Design review of a nanobody against a RidA family protein

The target was a RidA family protein from Alteromonadaceae.

Target sequence: MATDIIYTIKAPSPGGHYVQALKHEGLLYISGQLSFPPEGPTSLNDNFTEQAAQAFENVGAVLNEAGLDFSHILQLRAYIVGIENWPAFDQVCAQYLQEYKPARAVVPVPTLHYGCMVELEAVARVISTK

Starting nanobody, numbered sequentially along the chain: QVQLQESGGGLVQAGGSLRLSCAASGNISRFLRVGWYRQAPGKEREFVAGIFRFGSINYADSVKGRFTISRDNAKNTVYLQMNSLKPEDTAVYYCAVEELARSASEKPKYYWGQGTQVTVSS

Structure prediction before any mutation:
């Protein structure tokens, strides 16, 4: 059995001891994607909705690199700063995932690294053929 | 505001191909997603394919492997390459852009083209 490391310059580079994603035994495990663009945390948008969108776009870039898209997500875990932002997060989630509904948790947290307001981690199914 | 113009529709035999184009009057890269929808007579409009502003692509299950969406940023144009067409693909095809909703209570806002007819004969 092989474990493949996924990396793309279209998502933020890992800033620590982790990879963007690992592919193993038919599943893709996507590390937490914060809400700043690939250029880095100094480019962080201060609007929650735009940050949620950016976090989804980072997850999407990692999925794309693995030959997948949002329809392949099985499980989504979201960490948000401010529970009052839950409805805005849900709306952005629906816009990115459309009719595809993953198993999901949305958890409020006190802070995220770099002052981000959204972080997403996900597990996706891998397409069985090449 | 943006104006969208579809072209490339027509009559084709089953198994054939068509390429649709959607020319935009303004910069569509600021919208959350640009995509193609279709509506057959007596049916609801359904999603076909979309490309997000960051480049990720989604397809409806019914068209995966047969249709390819692409984008030319320099021409502000989105394409739908439709291969292995089936009679079930007969519909009016619409180009649309989707705005990121401004608040939790706001429905996503779409701007639509006029549509182009695709007819697939057996």
């Amino acid at each position: 059995m092989a474990t493949d490391i996924i990396y793309t310059i279209k998502a933020p580079s890992p800033g620590g001891h982790y990879v963007q994603a690992l592919k193993h035994e038919g599943l893709l495990y996507i590390s937490g994607q914060l809400s700043f663009p690939p250029e880095g945390p100094t480019s962080l948008n201060d609007n929650f909705t735009e940050q949620a969108a950016q976090a989804f776009e980072n997850v999407g870039a990692v999925l794309n690199e693995a030959g997948l898209d949002f329809s392949h997500i099985l499980q989504l875990r979201a960490y948000i700063v401010g529970i009052e932002n839950w409805p805005a997060f849900d709306q952005v989630c629906a816009q990115y995932l459309q009719e595809y509904k993953p198993a999901r948790a949305v958890v409020p947290v006190p802070t995220l690294h770099y002052g981000c307001m959204v972080e997403l981690e996900a597990v996706a199914r891998v397409i069985s053929t090449k | 505001q943006v104006q969208l113009q579809e072209s490339g529709g027509g009559l084709v035999q089953a198994g054939g191909s068509l390429r649709l184009s959607c020319a935009a009057s303004g910069n569509i890269s600021r919208f959350l997603r640009v995509g193609w929808y279709r509506q057959a007579p007596g049916k609801e409009r359904e999603f076909v394919a979309g490309i997000f502003r960051f480049g990720s692509i989604n397809y409806a299950d019914s068209v995966k492997g047969r249709f390819t969406i692409s984008r030319d940023n320099a021409k502000n144009t989105v394409y739908l390459q439709m291969n292995s067409l089936k009679p079930e693909d007969t519909a009016v095809y619409y180009c649309a852009v989707e705005e990121l909703a401004r608040s939790a209570s706001e429905k996503p806002k779409y701007y639509w083209g006029q549509g182009t007819q695709v007819t697939v004969s057996s």

All structures and binding outcomes here were predictions, with no experimental measurements behind them.

The first mutant put tyrosine in place of the nanobody's Phe31, in CDR1, and glycine in place of Ser103, in CDR3. Its predicted affinity for the target increased. Position 31 made no steady target contact in either form, and position 103 only grazed the target's Gln91 before and after. The contacts did not explain the gain, and neither mutation could be credited alone. This mutant became the incumbent, the design on which further mutations were made.

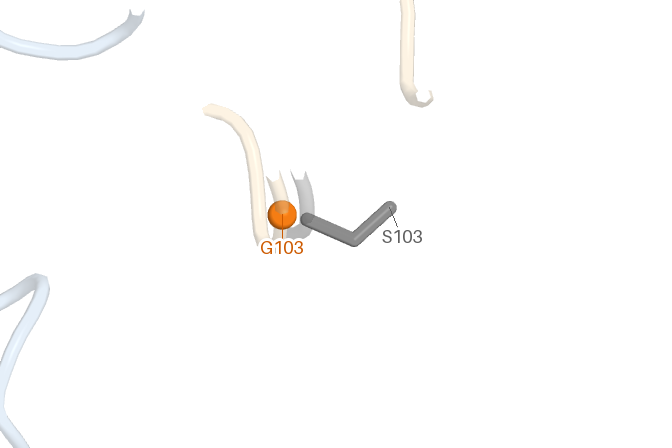
Glycine in place of Ser103, with the old side chain gray and the new residue orange; target residues, blue in the close-ups, are too distant to be drawn here. In every panel, a dashed line is a polar contact in that particular model; the text counts only contacts that most of the models share.

Tyrosine in place of Phe52, in CDR2, was expected to weaken binding. The ring still lay against the target's Tyr96, and it added a hydrogen bond to that residue's backbone and contact with target Phe70. However, the nanobody shifted, and its Arg53 lost a salt bridge to target Glu57 while its Phe54 left target Gly60. The rearrangement may have cost more than the new contacts returned.

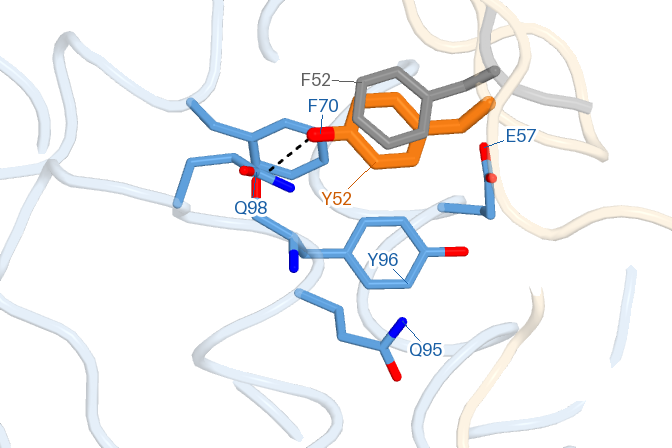
Tyrosine in place of Phe52, with target Glu57, Phe70, Gln95, Tyr96 and Gln98.

The mutant with leucine in place of Glu98, in CDR3, was modelled as a worse binder than the incumbent. The glutamate had formed a hydrogen bond with the target's Gln95, whereas leucine only brushed target Gln95 and Gln98. A hydrocarbon side chain cannot accept that bond, which probably contributed to the decline.

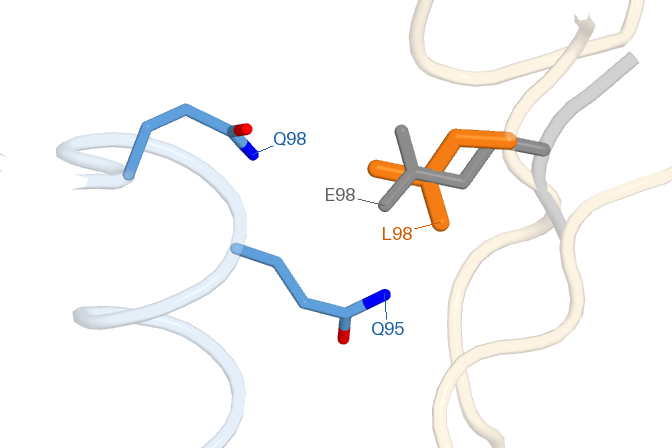
Leucine in place of Glu98, with target Gln95 and Gln98.

With asparagine in place of Pro108, in CDR3, predicted affinity decreased. Asparagine kept the packing against the target's Gln95 and added a hydrogen bond to its Gln91, so the local contacts did not account for the result. Proline's rigidity may have supported the loop. Farther away, the nanobody's Arg53 again lost its salt bridge to target Glu57.

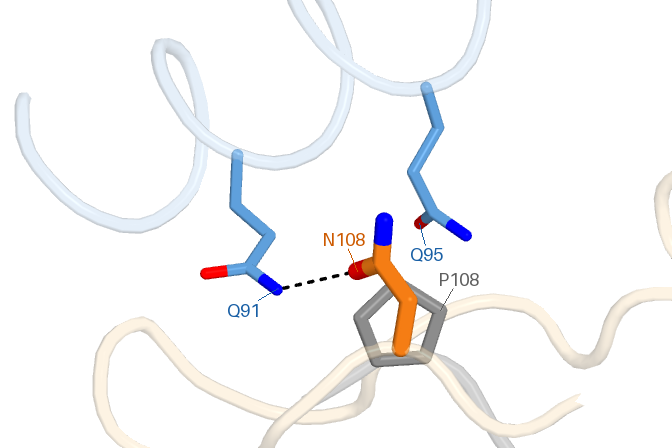
Asparagine in place of Pro108, with target Gln91 and Gln95.

Glycine in place of Leu32 and threonine in place of Arg33, both in CDR1, were together expected to weaken binding greatly. Leucine had rested on the target's Gln95 and Tyr96, while arginine had scarcely reached its Gln98. The mutant could not be placed reliably on the target. Losing leucine's nonpolar bulk was a plausible cause, although the mutations were not separated.

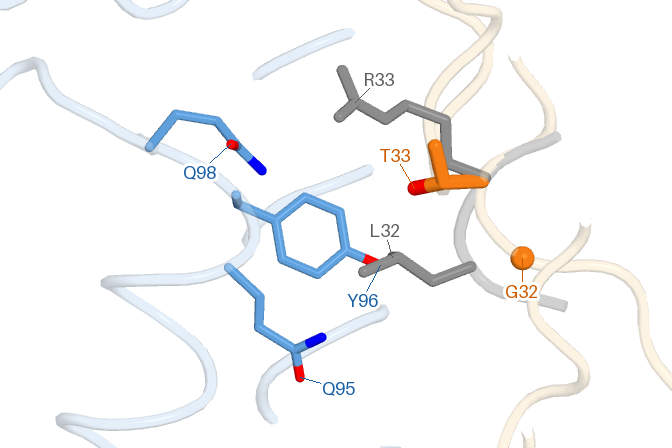
Glycine in place of Leu32 and threonine in place of Arg33, overlaid on the incumbent's pose beside target Gln95, Tyr96 and Gln98.

The mutant with valine in place of Phe54, in CDR2, and leucine in place of Gly103, in CDR3, was predicted to be a far worse binder than the incumbent. The phenyl ring had spanned the target's Glu57, Gly60, Phe70 and Tyr96, but the shorter valine reached only Glu57. Leu103 found no lasting partner. Uncovering that largely nonpolar patch seemed the likelier problem, though replacing a flexible glycine could also have mattered.

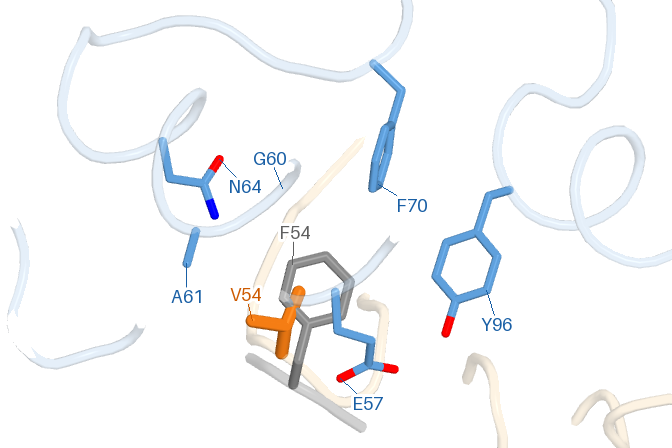
Valine in place of Phe54, with target Glu57, Gly60, Ala61, Asn64, Phe70 and Tyr96.

The next mutant carried lysine in place of Phe52 and arginine in place of Phe54, in CDR2, with serine in place of Glu98, in CDR3. Its computed affinity fell sharply, and no dependable bound arrangement emerged. It had given up both rings that lay against the target's Tyr96, along with the carboxylate that bonded to its Gln95. Charged side chains were probably ill suited to the aromatic patch, but no single mutation could be blamed.

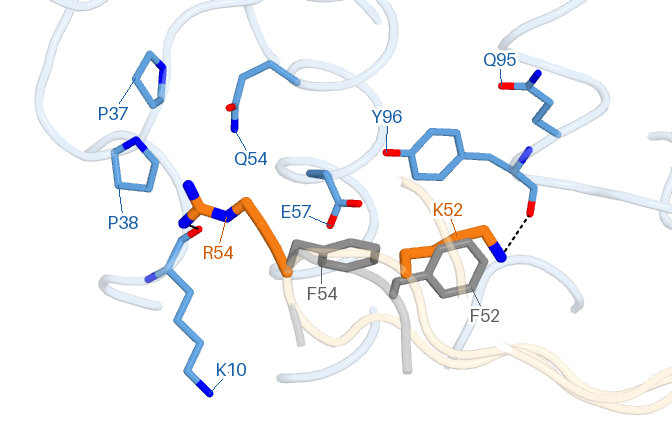
Arginine in place of Phe54 and lysine in place of Phe52, with target residues including Gln54, Glu57, Gln95 and Tyr96.

Methionine in place of Phe52 and lysine in place of Arg53, in CDR2, combined with isoleucine in place of Leu100, in CDR3, were expected to weaken binding severely. Methionine still met the target's Tyr96. Lysine kept the salt bridge to target Glu50 but not the one to Glu57, and isoleucine held target Thr49 and Val92 while losing Glu50 and Ala53. The pose also moved, drawing the nanobody's Phe54 off target Gly60, Phe70 and Tyr96. Each mutation preserved charge or hydrophobicity, which suggested that shape mattered too.

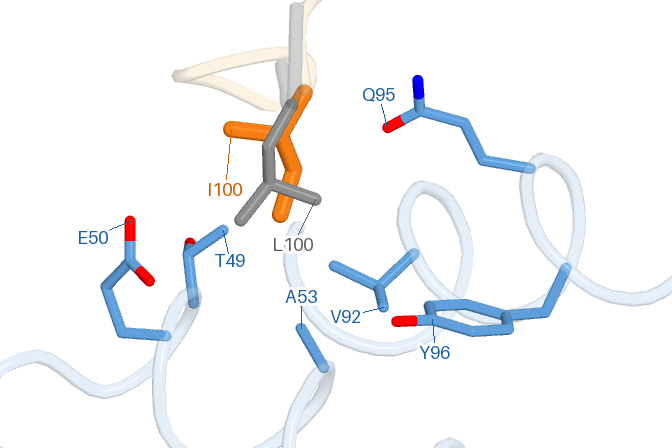
Isoleucine in place of Leu100, with target residues including Thr49, Glu50, Ala53 and Val92.

With asparagine in place of Leu100 as its only mutation, the nanobody was modelled as a much worse binder than the incumbent. Leucine had sat among the target's Thr49, Glu50, Ala53 and Val92, and the mutant yielded no trustworthy pose. Because asparagine is similar in size but polar, this site appeared to need a hydrophobic side chain.

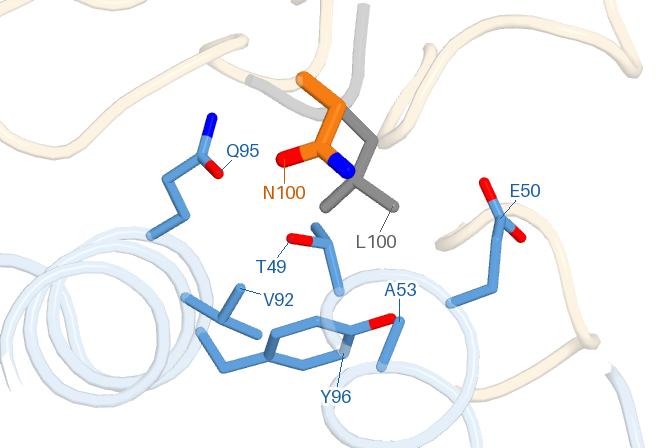
Asparagine in place of Leu100, with target residues including Thr49, Glu50, Ala53 and Val92.

With proline in place of Ala101 and serine in place of Gly103, both in CDR3, predicted affinity decreased. Proline stayed against the target's Gln91, but the backbone hydrogen bond to target Gln95 gave way to one with Thr49. Position 103 still only skimmed Gln91. Proline lacks an amide hydrogen and may have disturbed the loop's fit, although restoring the serine also undid part of the first mutant.

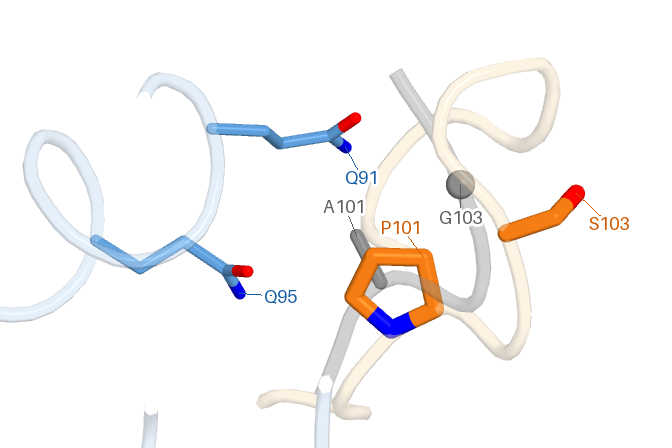
Proline in place of Ala101 and serine in place of Gly103, with target Gln91 and Gln95.

Proline in place of Leu32 and methionine in place of Arg33, in CDR1, plus proline in place of Ala104, in CDR3, were expected to weaken binding greatly. Leu32 had covered the target's Gln95 and Tyr96, and Ala104 had met its Pro87. The mutant's position was too uncertain to assign new contacts. Losing Leu32 was again a possible cause, as was backbone strain from either proline.

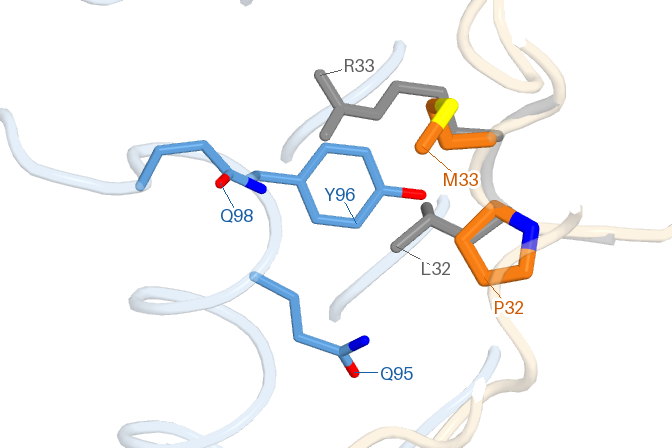
Proline in place of Leu32 and methionine in place of Arg33, overlaid on the incumbent's pose beside target Gln95, Tyr96 and Gln98.

The mutant with leucine in place of Ser56, in CDR2, was predicted to be a better binder than the incumbent. Serine had formed a hydrogen bond with the target's Asn64. Leucine instead lay across its Glu57, Gly60 and Phe70 and made a backbone hydrogen bond to Glu57. The pose shifted, so that the nanobody's Phe54 left target Gly60 and gained Ala53, and its Arg53 exchanged the Glu57 salt bridge for a backbone hydrogen bond. That bridge was apparently dispensable here, perhaps because the added nonpolar packing outweighed it. Leu56 was carried forward.

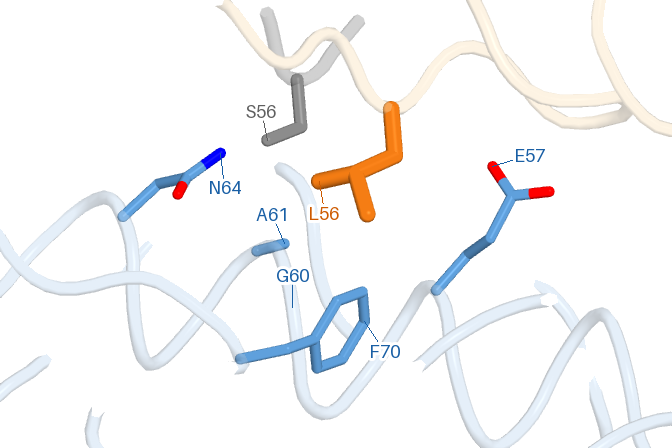
Leucine in place of Ser56, with target Glu57, Gly60, Ala61, Asn64 and Phe70.

The following mutant had tyrosine in place of Phe52, in CDR2, with proline in place of Glu99 and phenylalanine in place of Leu100, in CDR3. Its computed affinity increased. Tyrosine kept the contacts with the target's Glu57 and Tyr96, and proline preserved a backbone hydrogen bond to its Gln95. In the incumbent, Leu100 had packed only against target Thr49, whereas phenylalanine also reached Ala53. Fuller packing or a stiffer loop might have helped, but neither was isolated. Tyr52 had been unfavorable alone in the earlier background, so it could have been helpful here or merely tolerated. All three mutations were kept.

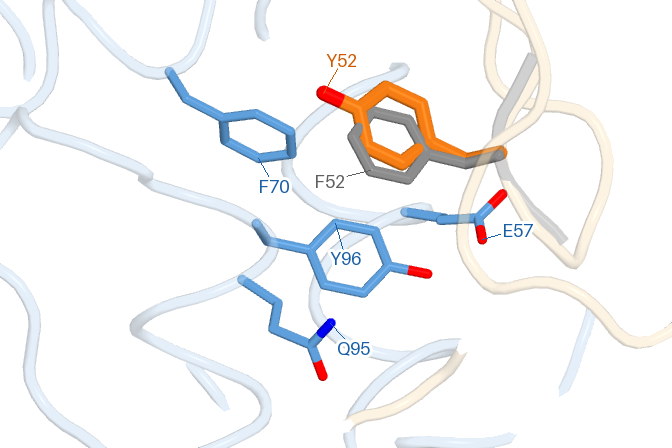
Tyrosine in place of Phe52, with target Glu57, Phe70, Gln95 and Tyr96.

Glycine in place of Ala101, in CDR3, was expected to leave binding about as it was. Packing against the target's Gln91 disappeared while the backbone hydrogen bond to its Gln95 survived, suggesting that the methyl group contributed little. The incumbent retained alanine.

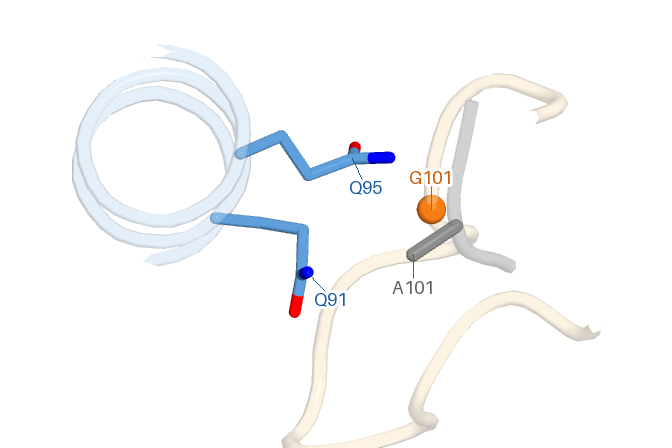
Glycine in place of Ala101, with target Gln91 and Gln95.

The mutant with glutamine in place of Glu98, lysine in place of Arg102 and serine in place of Glu106, all in CDR3, was modelled as a worse binder than the incumbent. Glutamine lost the hydrogen bond to the target's Gln95. Before and after, position 102 had no stable contact and position 106 only grazed target Gln91. As with the earlier leucine, the contacts pointed to the missing carboxylate at position 98, though the other mutations could not be excluded.

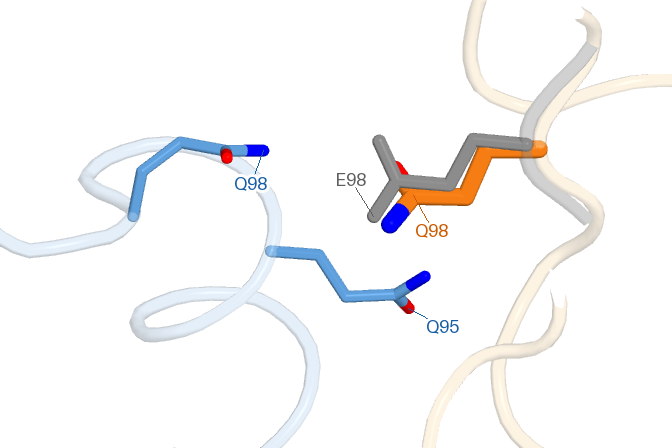
Glutamine in place of the nanobody's Glu98, with target Gln95 and Gln98.

The best design overall was the incumbent carrying Tyr31, Tyr52, Leu56, Pro99, Phe100 and Gly103. It was predicted to bind far better than the starting nanobody, and its interface was modelled with confidence.

Final sequence: QVQLQESGGGLVQAGGSLRLSCAASGNISRYLRVGWYRQAPGKEREFVAGIYRFGLINYADSVKGRFTISRDNAKNTVYLQMNSLKPEDTAVYYCAVEPFARGASEKPKYYWGQGTQVTVSS

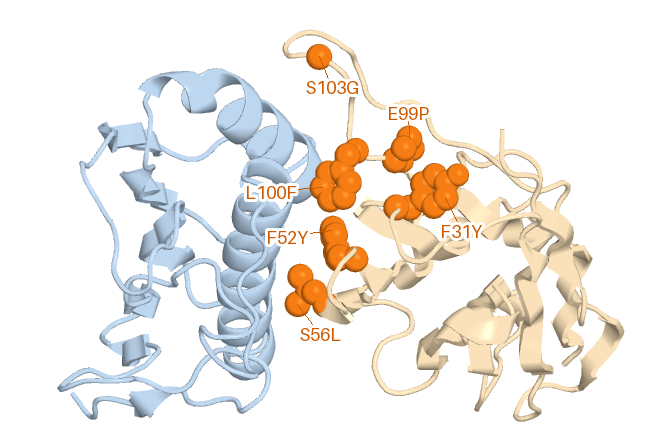
The final complex, with the target pale blue, the nanobody pale orange and the side chains that differ from the start as orange spheres.

The predictions favored a nanobody that covered the target's helices with large nonpolar side chains. In CDR2, that meant an aromatic residue at 52 against target Glu57 and Tyr96, phenylalanine at 54 along the helix from Glu50 to Glu57, and leucine at 56 over Gly60 and Phe70. The other loops supplied Leu32 against target Gln95 and Tyr96, and a bulky hydrophobic residue at 100 against target Thr49 and Ala53. The favored polar contacts were a salt bridge from the nanobody's Arg53 to target Glu50, CDR2 backbone hydrogen bonds to target Glu57, and hydrogen bonds to target Gln95 from Glu98 and the backbone at 99 and 101, with the nanobody's Pro108 packed alongside.

Single mutations argued against a polar residue at 100, losing the carboxylate at 98 and replacing Pro108. Combined mutations argued, less certainly, against replacing Leu32, shrinking Phe54, placing charges at 52 and 54, and putting proline at 101. Added hydrogen bonds did not by themselves ensure better predicted binding, so each new contact had to be weighed against those lost elsewhere.